# Shaping an antibody against an M48 family metallopeptidase

The target is an M48 family metallopeptidase from the Patescibacteria group, possibly a single domain of it: MWTFRRKRTRRRTRRSAGRQPTKHYLAHKETARAFVHERLALHNAEYSFSYKRVFIKNQKSCWGSCSEKGNLNFNYKLLFLPPHIADYVIIHELCHLAELNHSPKFWSLVAQACPEYKACRKVLKTTTMRGVSYAYGSTTARTTARTA

The starting binder is an antibody Fv: VH: DVQLQESGPSLVKPSQTLSLTCSVTGDIRSIYFVSWIRKFPGNRLEYMGYVSEEGDTFYNPSLKSRISITRDTSKNQYYLDLNSVTTEDTATYYCANALGTYWGQGTLVTVSA VL: DIVLTQSPATLSVTPGNSVSLSCRASQSVDSVLHWYQQKSHESPRLLIKFASQLESGIPSRFSGSGSGTDFTLSINSVETEDFGMYFCQQLVGDRSTFGGGTKLEIK

Modelled complex:
């Protein structure tokens, strides 16, 4: 949903078994994991939500997701987003631990830690993951949410 | 906040094993993995390796198979073992979180006969 | 290994003047580069993370720029407490490396 909101099709299912990891992903995966864990702990201090596992992914159109079981997924390219945008993605998925949809209650939870979330959503809607590169000011970002 | 603190011997004889402990207190949930870094005389810093909360490790290849980094989840402690030390292992040893936000105060270890 | 080369090795400056410190990587580290200050008998103190993010509690006279292989730490209007060693660190790949440091000293 943080992608371009194009017609939702299943034609690009995750082909994790047939896709080799890129060198760039392998080089940054563990730094991204450390970054995500640090930012999760920081932002979760005010929510105290419980989550299970954190996965670091290299998906083409997904910045983050939250499963019904409380697993959190984040794209390693969060490292290359402007920091307030990366934090918004992290806060967004964290809040899905309490609200699995995008109700007004969900957005009020997001606003507790990220009052400027509407601006962050706008930036993410216009960002392509292919365009994210080496410096914060060179690209903008997207996020997605998954509901149960 | 998180605090890290190194402890262990300040003097180790050549060929022995250098063993250090990093104790973590405060908001331990913000620490996913702990790194060991050392500073040689002359201000050169060397990244030694890490251990994650799940037990995954990475070691600097320059230390070859001499290094072991482990943890005790019940004590919130992380351990550095460096085998077969020489005088060239004399350094100040630090533990830090992965992203360098938190560092211990450092402990000088001298390797001398 | 990714080699980080810091220059100059020593930089003498009169307080109130501005300075720039260089860190050059032997291959691209994207934006995954941190800057630290270390004063005598202290631990490294994180100043700038991910090339340009000012760490919480660090004075705004510090700033970082660059990406890929060329990085700069800038100190606008150096203060007396800023003297000491400065290191860059890359966090790409299996193993992190540090630069050799720049000593900032009073002129």
């Amino acid at each position: 949903m943080w992608t371009f909101r194009r017609k939702r099709t299943r034609r690009r299912t995750r082909r994790s078994a047939g896709r080799q990891p890129t060198k760039h992903y392998l080089a940054h995966k563990e730094t991204a994991r450390a970054f995500v864990h640090e930012r999760l702990a920081l932002h979760n201090a005010e929510y105290s939500f419980s989550y299970k596992r954190v996965f670091i992914k290299n998906q083409k159109s997904c910045w983050g997701s939250c499963s019904e079981k409380g697993n959190l997924n984040f794209n390693y390219k969060l490292l290359f987003l402007p920091p307030h945008i990366a934090d918004y993605v992290i806060i967004h998925e964290l809040c899905h631990l309490a609200e699995l949809n995008h109700s007004p209650k969900f957005w009020s939870l997001v606003a507790q830690a990220c009052p400027e979330y509407k601006a962050c959503r706008k930036v993410l809607k216009t960002t392509t993951m292919r365009g994210v590169s080496y410096a914060y000011g060179s690209t903008t970002a997207r996020t997605t949410a998954r509901t149960a | 906040d998180v605090q890290l603190q190194e402890s262990g011997p300040s003097l180790v004889k050549p060929s022995q094993t250098l063993s250090l402990t990093c104790s973590v207190t405060g908001d331990i949930r913000s620490i996913y993995f702990v790194s060991w870094i050392r500073k040689f005389p002359g201000n050169r810093l060397e990244y030694m390796g890490y251990v994650s909360e799940e037990g995954d490790t990475f070691y600097n290849p320059s230390l070859k198979s001499r290094i072991s980094i482990t943890r005790d989840t019940s004590k919130n402690q992380y351990y550095l073992d460096l085998n077969s030390v020489t005088t060239e292992d004399t350094a100040t040893y630090y533990c830090a979180n992965a992203l360098g936000t938190y560092w211990g105060q450092g402990t000088l270890v001298t390797v001398s006969a | 290994d990714i080699v980080l080369t810091q220059s100059p090795a020593t930089l003498s400056v009169t307080p109130g003047n501005s300075v720039s410190l260089s860190c050059r990587a032997s291959q691209s580290v994207d934006s995954v580069l941190h800057w630290y200050q270390q004063k005598s008998h202290e631990s490294p103190r994180l100043l700038i993370k991910f090339a340009s993010q000012l760490e919480s509690g660090i004075p705004s006279r510090f700033s970082g720029s660059g990406s890929g292989t060329d990085f700069t730490l800038s100190i606008n209007s150096v203060e007396t407490e800023d003297f000491g060693m400065y290191f860059c660190q890359q966090l790409v790949g299996d193993r992190s490396t540090f630069g050799g440091g720049t000593k900032l000293e009073i002129k």

The prefixes H: and L: mark the binder's heavy and light chains, and target residues have no prefix. Numbering is sequential along each chain. All structures and outcomes here are computed predictions, and none has been checked by experiment.

The site centers on a helical stretch of the target from His24 to Arg39. The heavy chain meets it around Arg33, Ala34, His37 and Glu38. The light chain covers His24, His28 and Thr31, and extends to Leu79, Pro83 and the loop residue Tyr134. Each trial mutates the baseline, meaning the best design so far.

## The loops along the helix

Is changing H:tyrosine 32 to leucine and L:serine 31 to lysine beneficial, detrimental or neutral? The pair is predicted to be strongly detrimental and is dropped. In the baseline, H:Tyr32 in CDR-H1 rests against Arg33 and His37, while L:Ser31 in CDR-L1 grazes Phe80, Tyr134 and Ala135. The variant cannot be placed reliably. Either the lost ring or the long, charged lysine could be responsible.

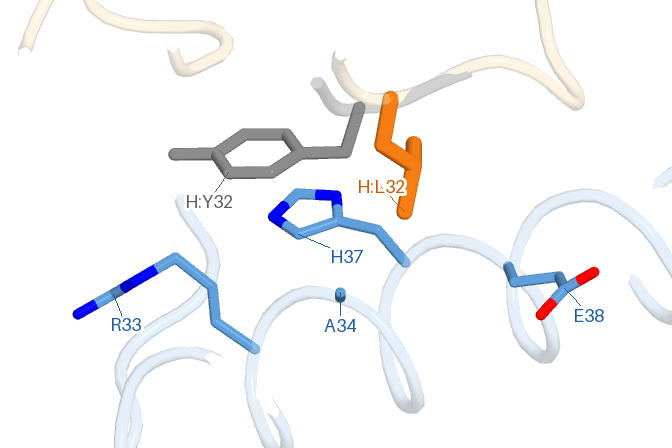
H:Tyrosine 32 to leucine is overlaid on the baseline pose, with the old side chain gray, the new one orange, and target Arg33, Ala34, His37 and Glu38 blue. The close-ups each come from a single predicted structure, whose polar contacts are dashed; the description keeps to bonds found in a majority of the models.

Where does a variant with L:phenylalanine 50 to methionine and L:valine 92 to phenylalanine stand? It falls far behind the baseline in predicted binding and is set aside. L:Phe50 in CDR-L2 lies against Phe35 and Leu79, and L:Val92 in CDR-L3 against His28. Methionine may fill the hydrophobic patch poorly, or the new ring may crowd His28, but there is no dependable pose to tell.

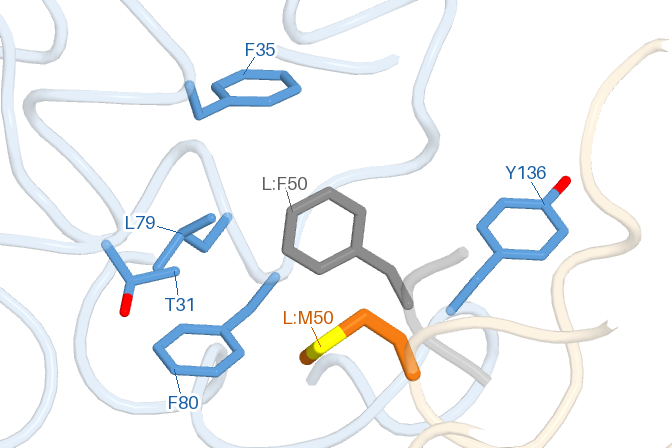
L:Phenylalanine 50 to methionine is shown with target Phe35, Leu79 and Phe80.

Would H:leucine 99 to phenylalanine, together with L:aspartate 30 to leucine, make binding worse or better? Much worse, according to the prediction, so the baseline stays. H:Leu99 in CDR-H3 nestles against Ala34, Phe35 and Glu38. L:Asp30 in CDR-L1 hydrogen-bonds to His24 and His28 and touches Tyr134. The variant's position is uncertain, and this trial alone cannot apportion blame.

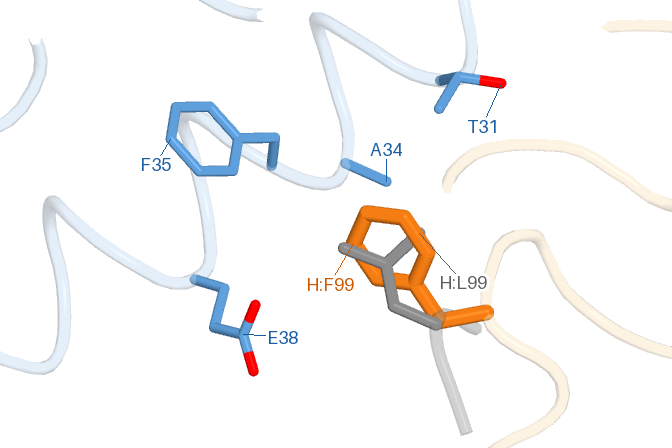
H:Leucine 99 to phenylalanine appears beside target Thr31, Ala34, Phe35 and Glu38.

Is H:leucine 99 to phenylalanine alone likely to make the binder stickier? No, it is predicted to be far less sticky and is discarded. This mutation is enough to leave the complex without a convincing arrangement. Both residues are hydrophobic, which suggests that the space beside Ala34, Phe35 and Glu38 suits a branched side chain better than a rigid ring.

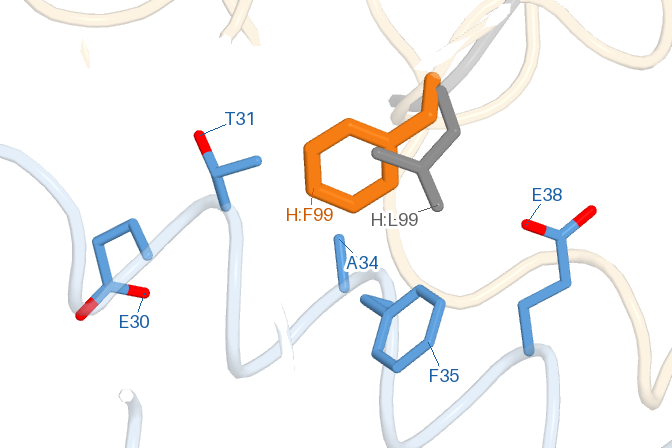
H:Leucine 99 to phenylalanine is laid onto the baseline pose near target Ala34, Phe35 and Glu38.

Does pairing H:tyrosine 32 to glutamine with H:leucine 99 to tyrosine improve, impair or maintain binding? It is expected to impair binding severely, and neither mutation is kept. No trustworthy pose emerges. A ring at H:99 may again fit badly, although losing the aromatic contact with Arg33 and His37 could also contribute.

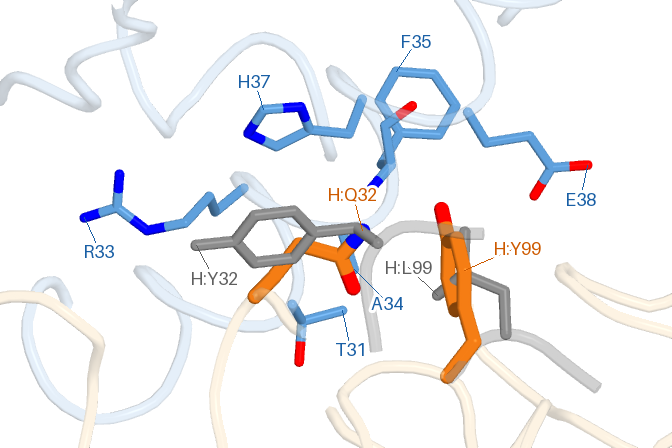
H:Leucine 99 to tyrosine and H:tyrosine 32 to glutamine are shown with target Arg33, Phe35, His37 and Glu38.

## Around the histidine pair and Ala34

Which label suits L:aspartate 30 to leucine by itself: beneficial, detrimental or neutral? It is highly detrimental in the model and is rejected. The variant has no settled placement. Leucine's side chain cannot hydrogen-bond to His24 or His28, which plausibly explains the loss.

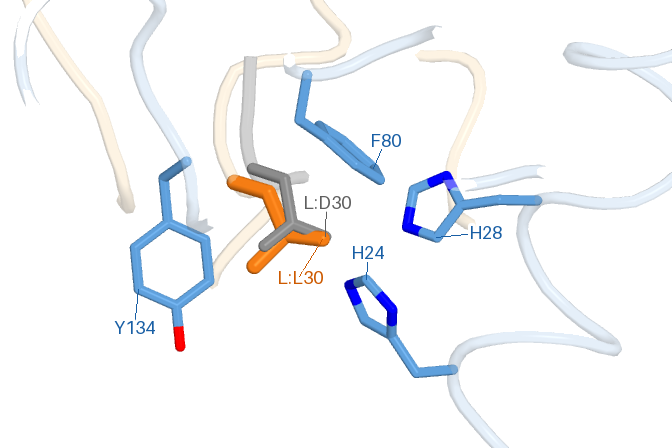
L:Aspartate 30 to leucine is superimposed on the baseline pose beside target His24, His28 and Tyr134.

Where do L:serine 28 to lysine and L:serine 31 to threonine leave the binder? Predicted binding is about level with the baseline, which is retained. Neither serine nor lysine at L:28 keeps steady contact with the target. L:Thr31 still brushes Phe80 but no longer Tyr134 or Ala135, so those faint CDR-L1 contacts appear to matter little.

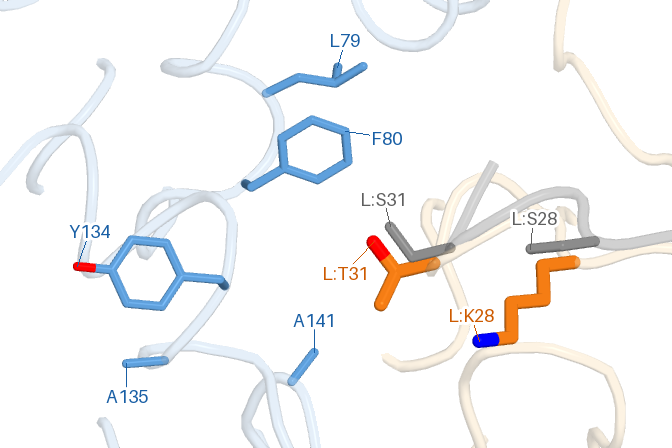
L:Serine 31 to threonine and L:serine 28 to lysine are drawn with target Phe80, Tyr134 and Ala135.

Hypothetically, would H:phenylalanine 33 to tyrosine make binding worse or better? It is predicted to be better, and the variant becomes the baseline. H:Phe33 in CDR-H1 only skims Glu30, whereas H:Tyr33 hydrogen-bonds to it and sits against both Glu30 and Ala34. The added hydroxyl probably helps by giving the acidic side chain a partner while preserving the ring.

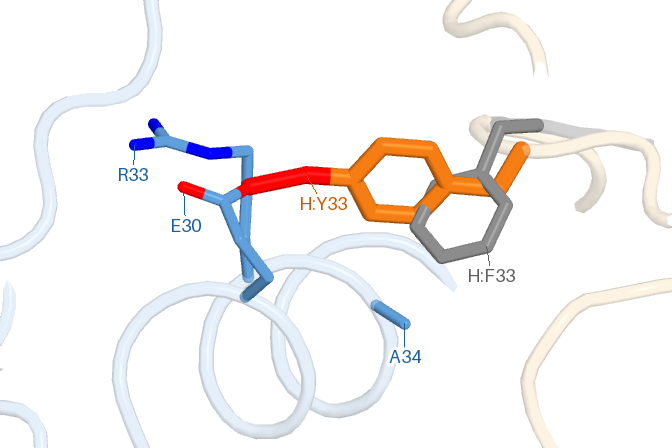
H:Phenylalanine 33 to tyrosine is shown with target Glu30, Arg33 and Ala34.

Is L:aspartate 30 to arginine likely to make the binder stickier? No, the model makes it much less sticky, so aspartate stays. The baseline's bonds to His24 and His28 give way to an uncertain pose. Arginine is polar, but its length and positive charge may be ill suited to histidines that pair with a short acid.

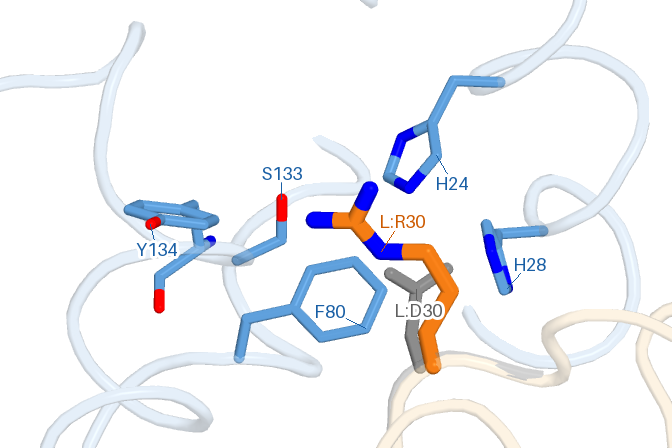
L:Aspartate 30 to arginine is overlaid on the baseline pose near target His24, His28 and Tyr134.

Do H:alanine 98 to tyrosine and L:serine 31 to glycine improve, impair or maintain binding? They improve predicted binding, and both join the baseline. In CDR-H3, H:Ala98 hardly reaches Ala34, while H:Tyr98 lies against Thr31 and Ala34. L:Gly31 trades a faint touch on Phe80 for faint ones on Tyr134, Ala135 and Ser138.

Elsewhere, H:Tyr33 gains contact with Arg33, the backbones of L:Asp30 and Ala135 form a hydrogen bond, and the L:Gly68 backbone bonds to Tyr134. Tyrosine may fill spare room while glycine lets the target loop approach, but neither mutation can be credited separately.

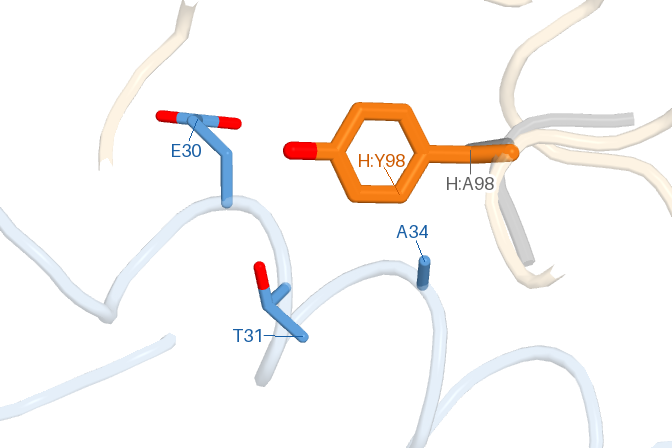
H:Alanine 98 to tyrosine appears with target Glu30, Thr31 and Ala34.

## The light-chain surface and CDR-H2

Where does a variant with H:glutamate 53 to glutamine and L:valine 32 to isoleucine stand? It is roughly level in computed binding, so the baseline holds. Position H:53 in CDR-H2 has no lasting target contact in either form. In CDR-L1, L:Val32 rests on Phe80, and isoleucine also reaches Leu79 without an evident net benefit.

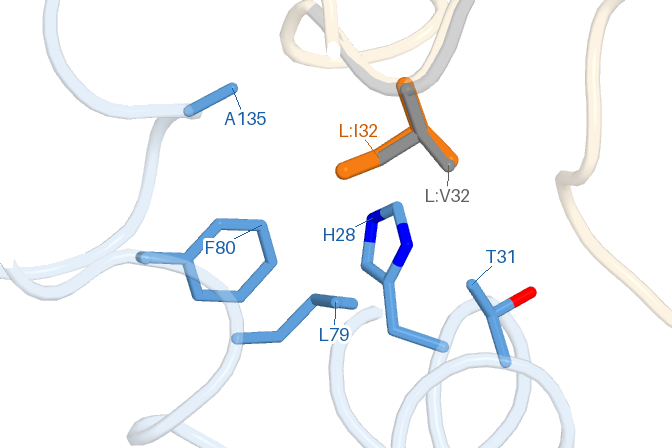
L:Valine 32 to isoleucine is shown with target His28, Leu79 and Phe80.

Would L:valine 92 to leucine make binding worse or better? Worse, the model predicts, and valine is kept. Both side chains lie against Ala27 and His28, so the contacts do not explain the decline.

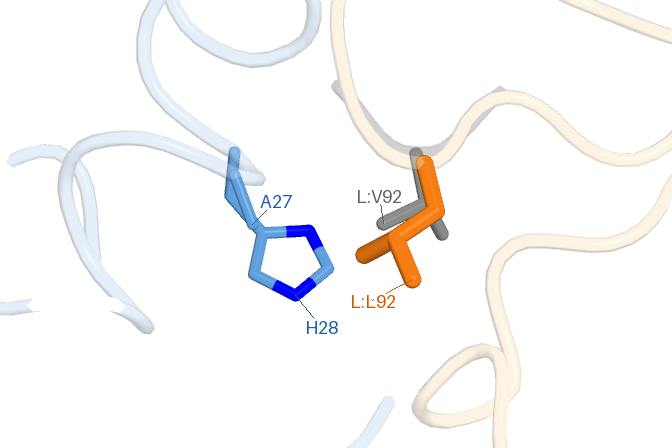
L:Valine 92 to leucine is drawn beside target Ala27 and His28.

Should L:aspartate 30 to glutamine make the binder stickier? No, it is expected to be far less sticky and is not adopted. Glutamine keeps the contacts with His28, Tyr134 and Ala135, but the hydrogen bond to His24 disappears, as does the one between L:Gly68 and Tyr134. Taken with leucine and arginine, this suggests that engaging both histidines depends on aspartate's short reach, its charge, or both.

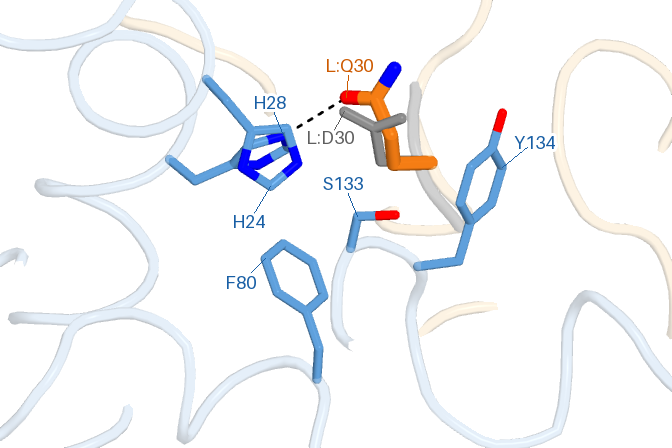
L:Aspartate 30 to glutamine appears with target His24, His28 and Tyr134.

Does L:valine 32 to tryptophan improve, impair or maintain binding? It greatly impairs modelled binding and is dropped. Valine sits against Phe80, whereas the tryptophan variant finds no reliable fit. Since isoleucine appears tolerated, the much bulkier indole probably exceeds the available room.

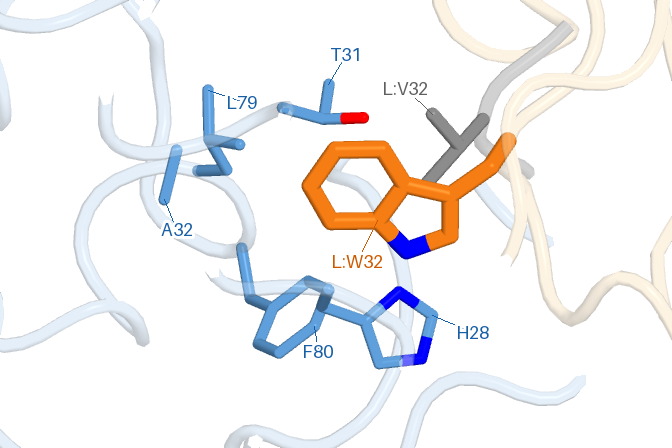
L:Valine 32 to tryptophan is shown among target His28, Thr31, Leu79 and Phe80.

Is H:glutamate 53 to glutamine alone beneficial, detrimental or neutral? It is predicted to be about neutral, leaving the baseline unchanged. Neither residue engages the target steadily, which may be why removing the charge matters so little.

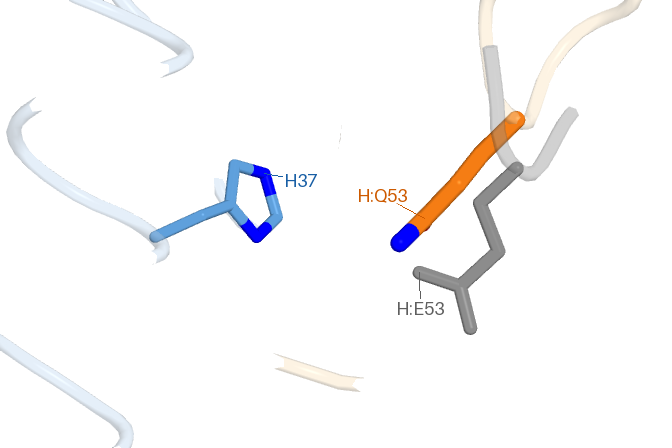
H:Glutamate 53 to glutamine is drawn with target His37.

## The whole interface

The best design carries H:phenylalanine 33 to tyrosine, H:alanine 98 to tyrosine and L:serine 31 to glycine. It is predicted to bind far better than the starting design, with a confidently modelled interface.

Its sequence is: VH: DVQLQESGPSLVKPSQTLSLTCSVTGDIRSIYYVSWIRKFPGNRLEYMGYVSEEGDTFYNPSLKSRISITRDTSKNQYYLDLNSVTTEDTATYYCANYLGTYWGQGTLVTVSA VL: DIVLTQSPATLSVTPGNSVSLSCRASQSVDGVLHWYQQKSHESPRLLIKFASQLESGIPSRFSGSGSGTDFTLSINSVETEDFGMYFCQQLVGDRSTFGGGTKLEIK

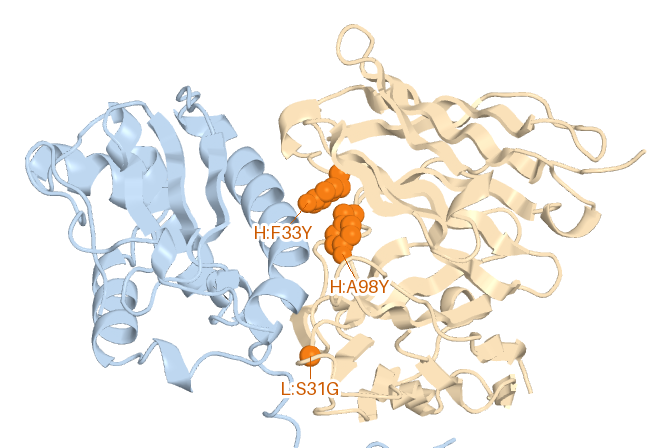
The whole complex shows the target in pale blue and the binder in pale orange, with side chains that differ from the start as orange spheres.

What does this target want from a binder? Along the helix, the predictions favor a ring that can hydrogen-bond to Glu30 at H:33, a branched aliphatic leucine at H:99, and a short, acidic aspartate at L:30 facing His24 and His28. They also favor bulky H:Tyr98 together with tiny L:Gly31, a combination accompanied by backbone bonds to the target loop around Tyr134.

Compact hydrophobic residues suit L:32 (valine or isoleucine) and L:92 (valine). Keeping the aromatic H:Tyr32 and L:Phe50 is prudent, although the evidence for both comes only from paired mutations. Positions L:28 and H:53 seem to offer little.

The predictions argue against rings at H:99, tryptophan at L:32, larger side chains at L:92, and hydrophobic, positive or longer neutral replacements for L:Asp30.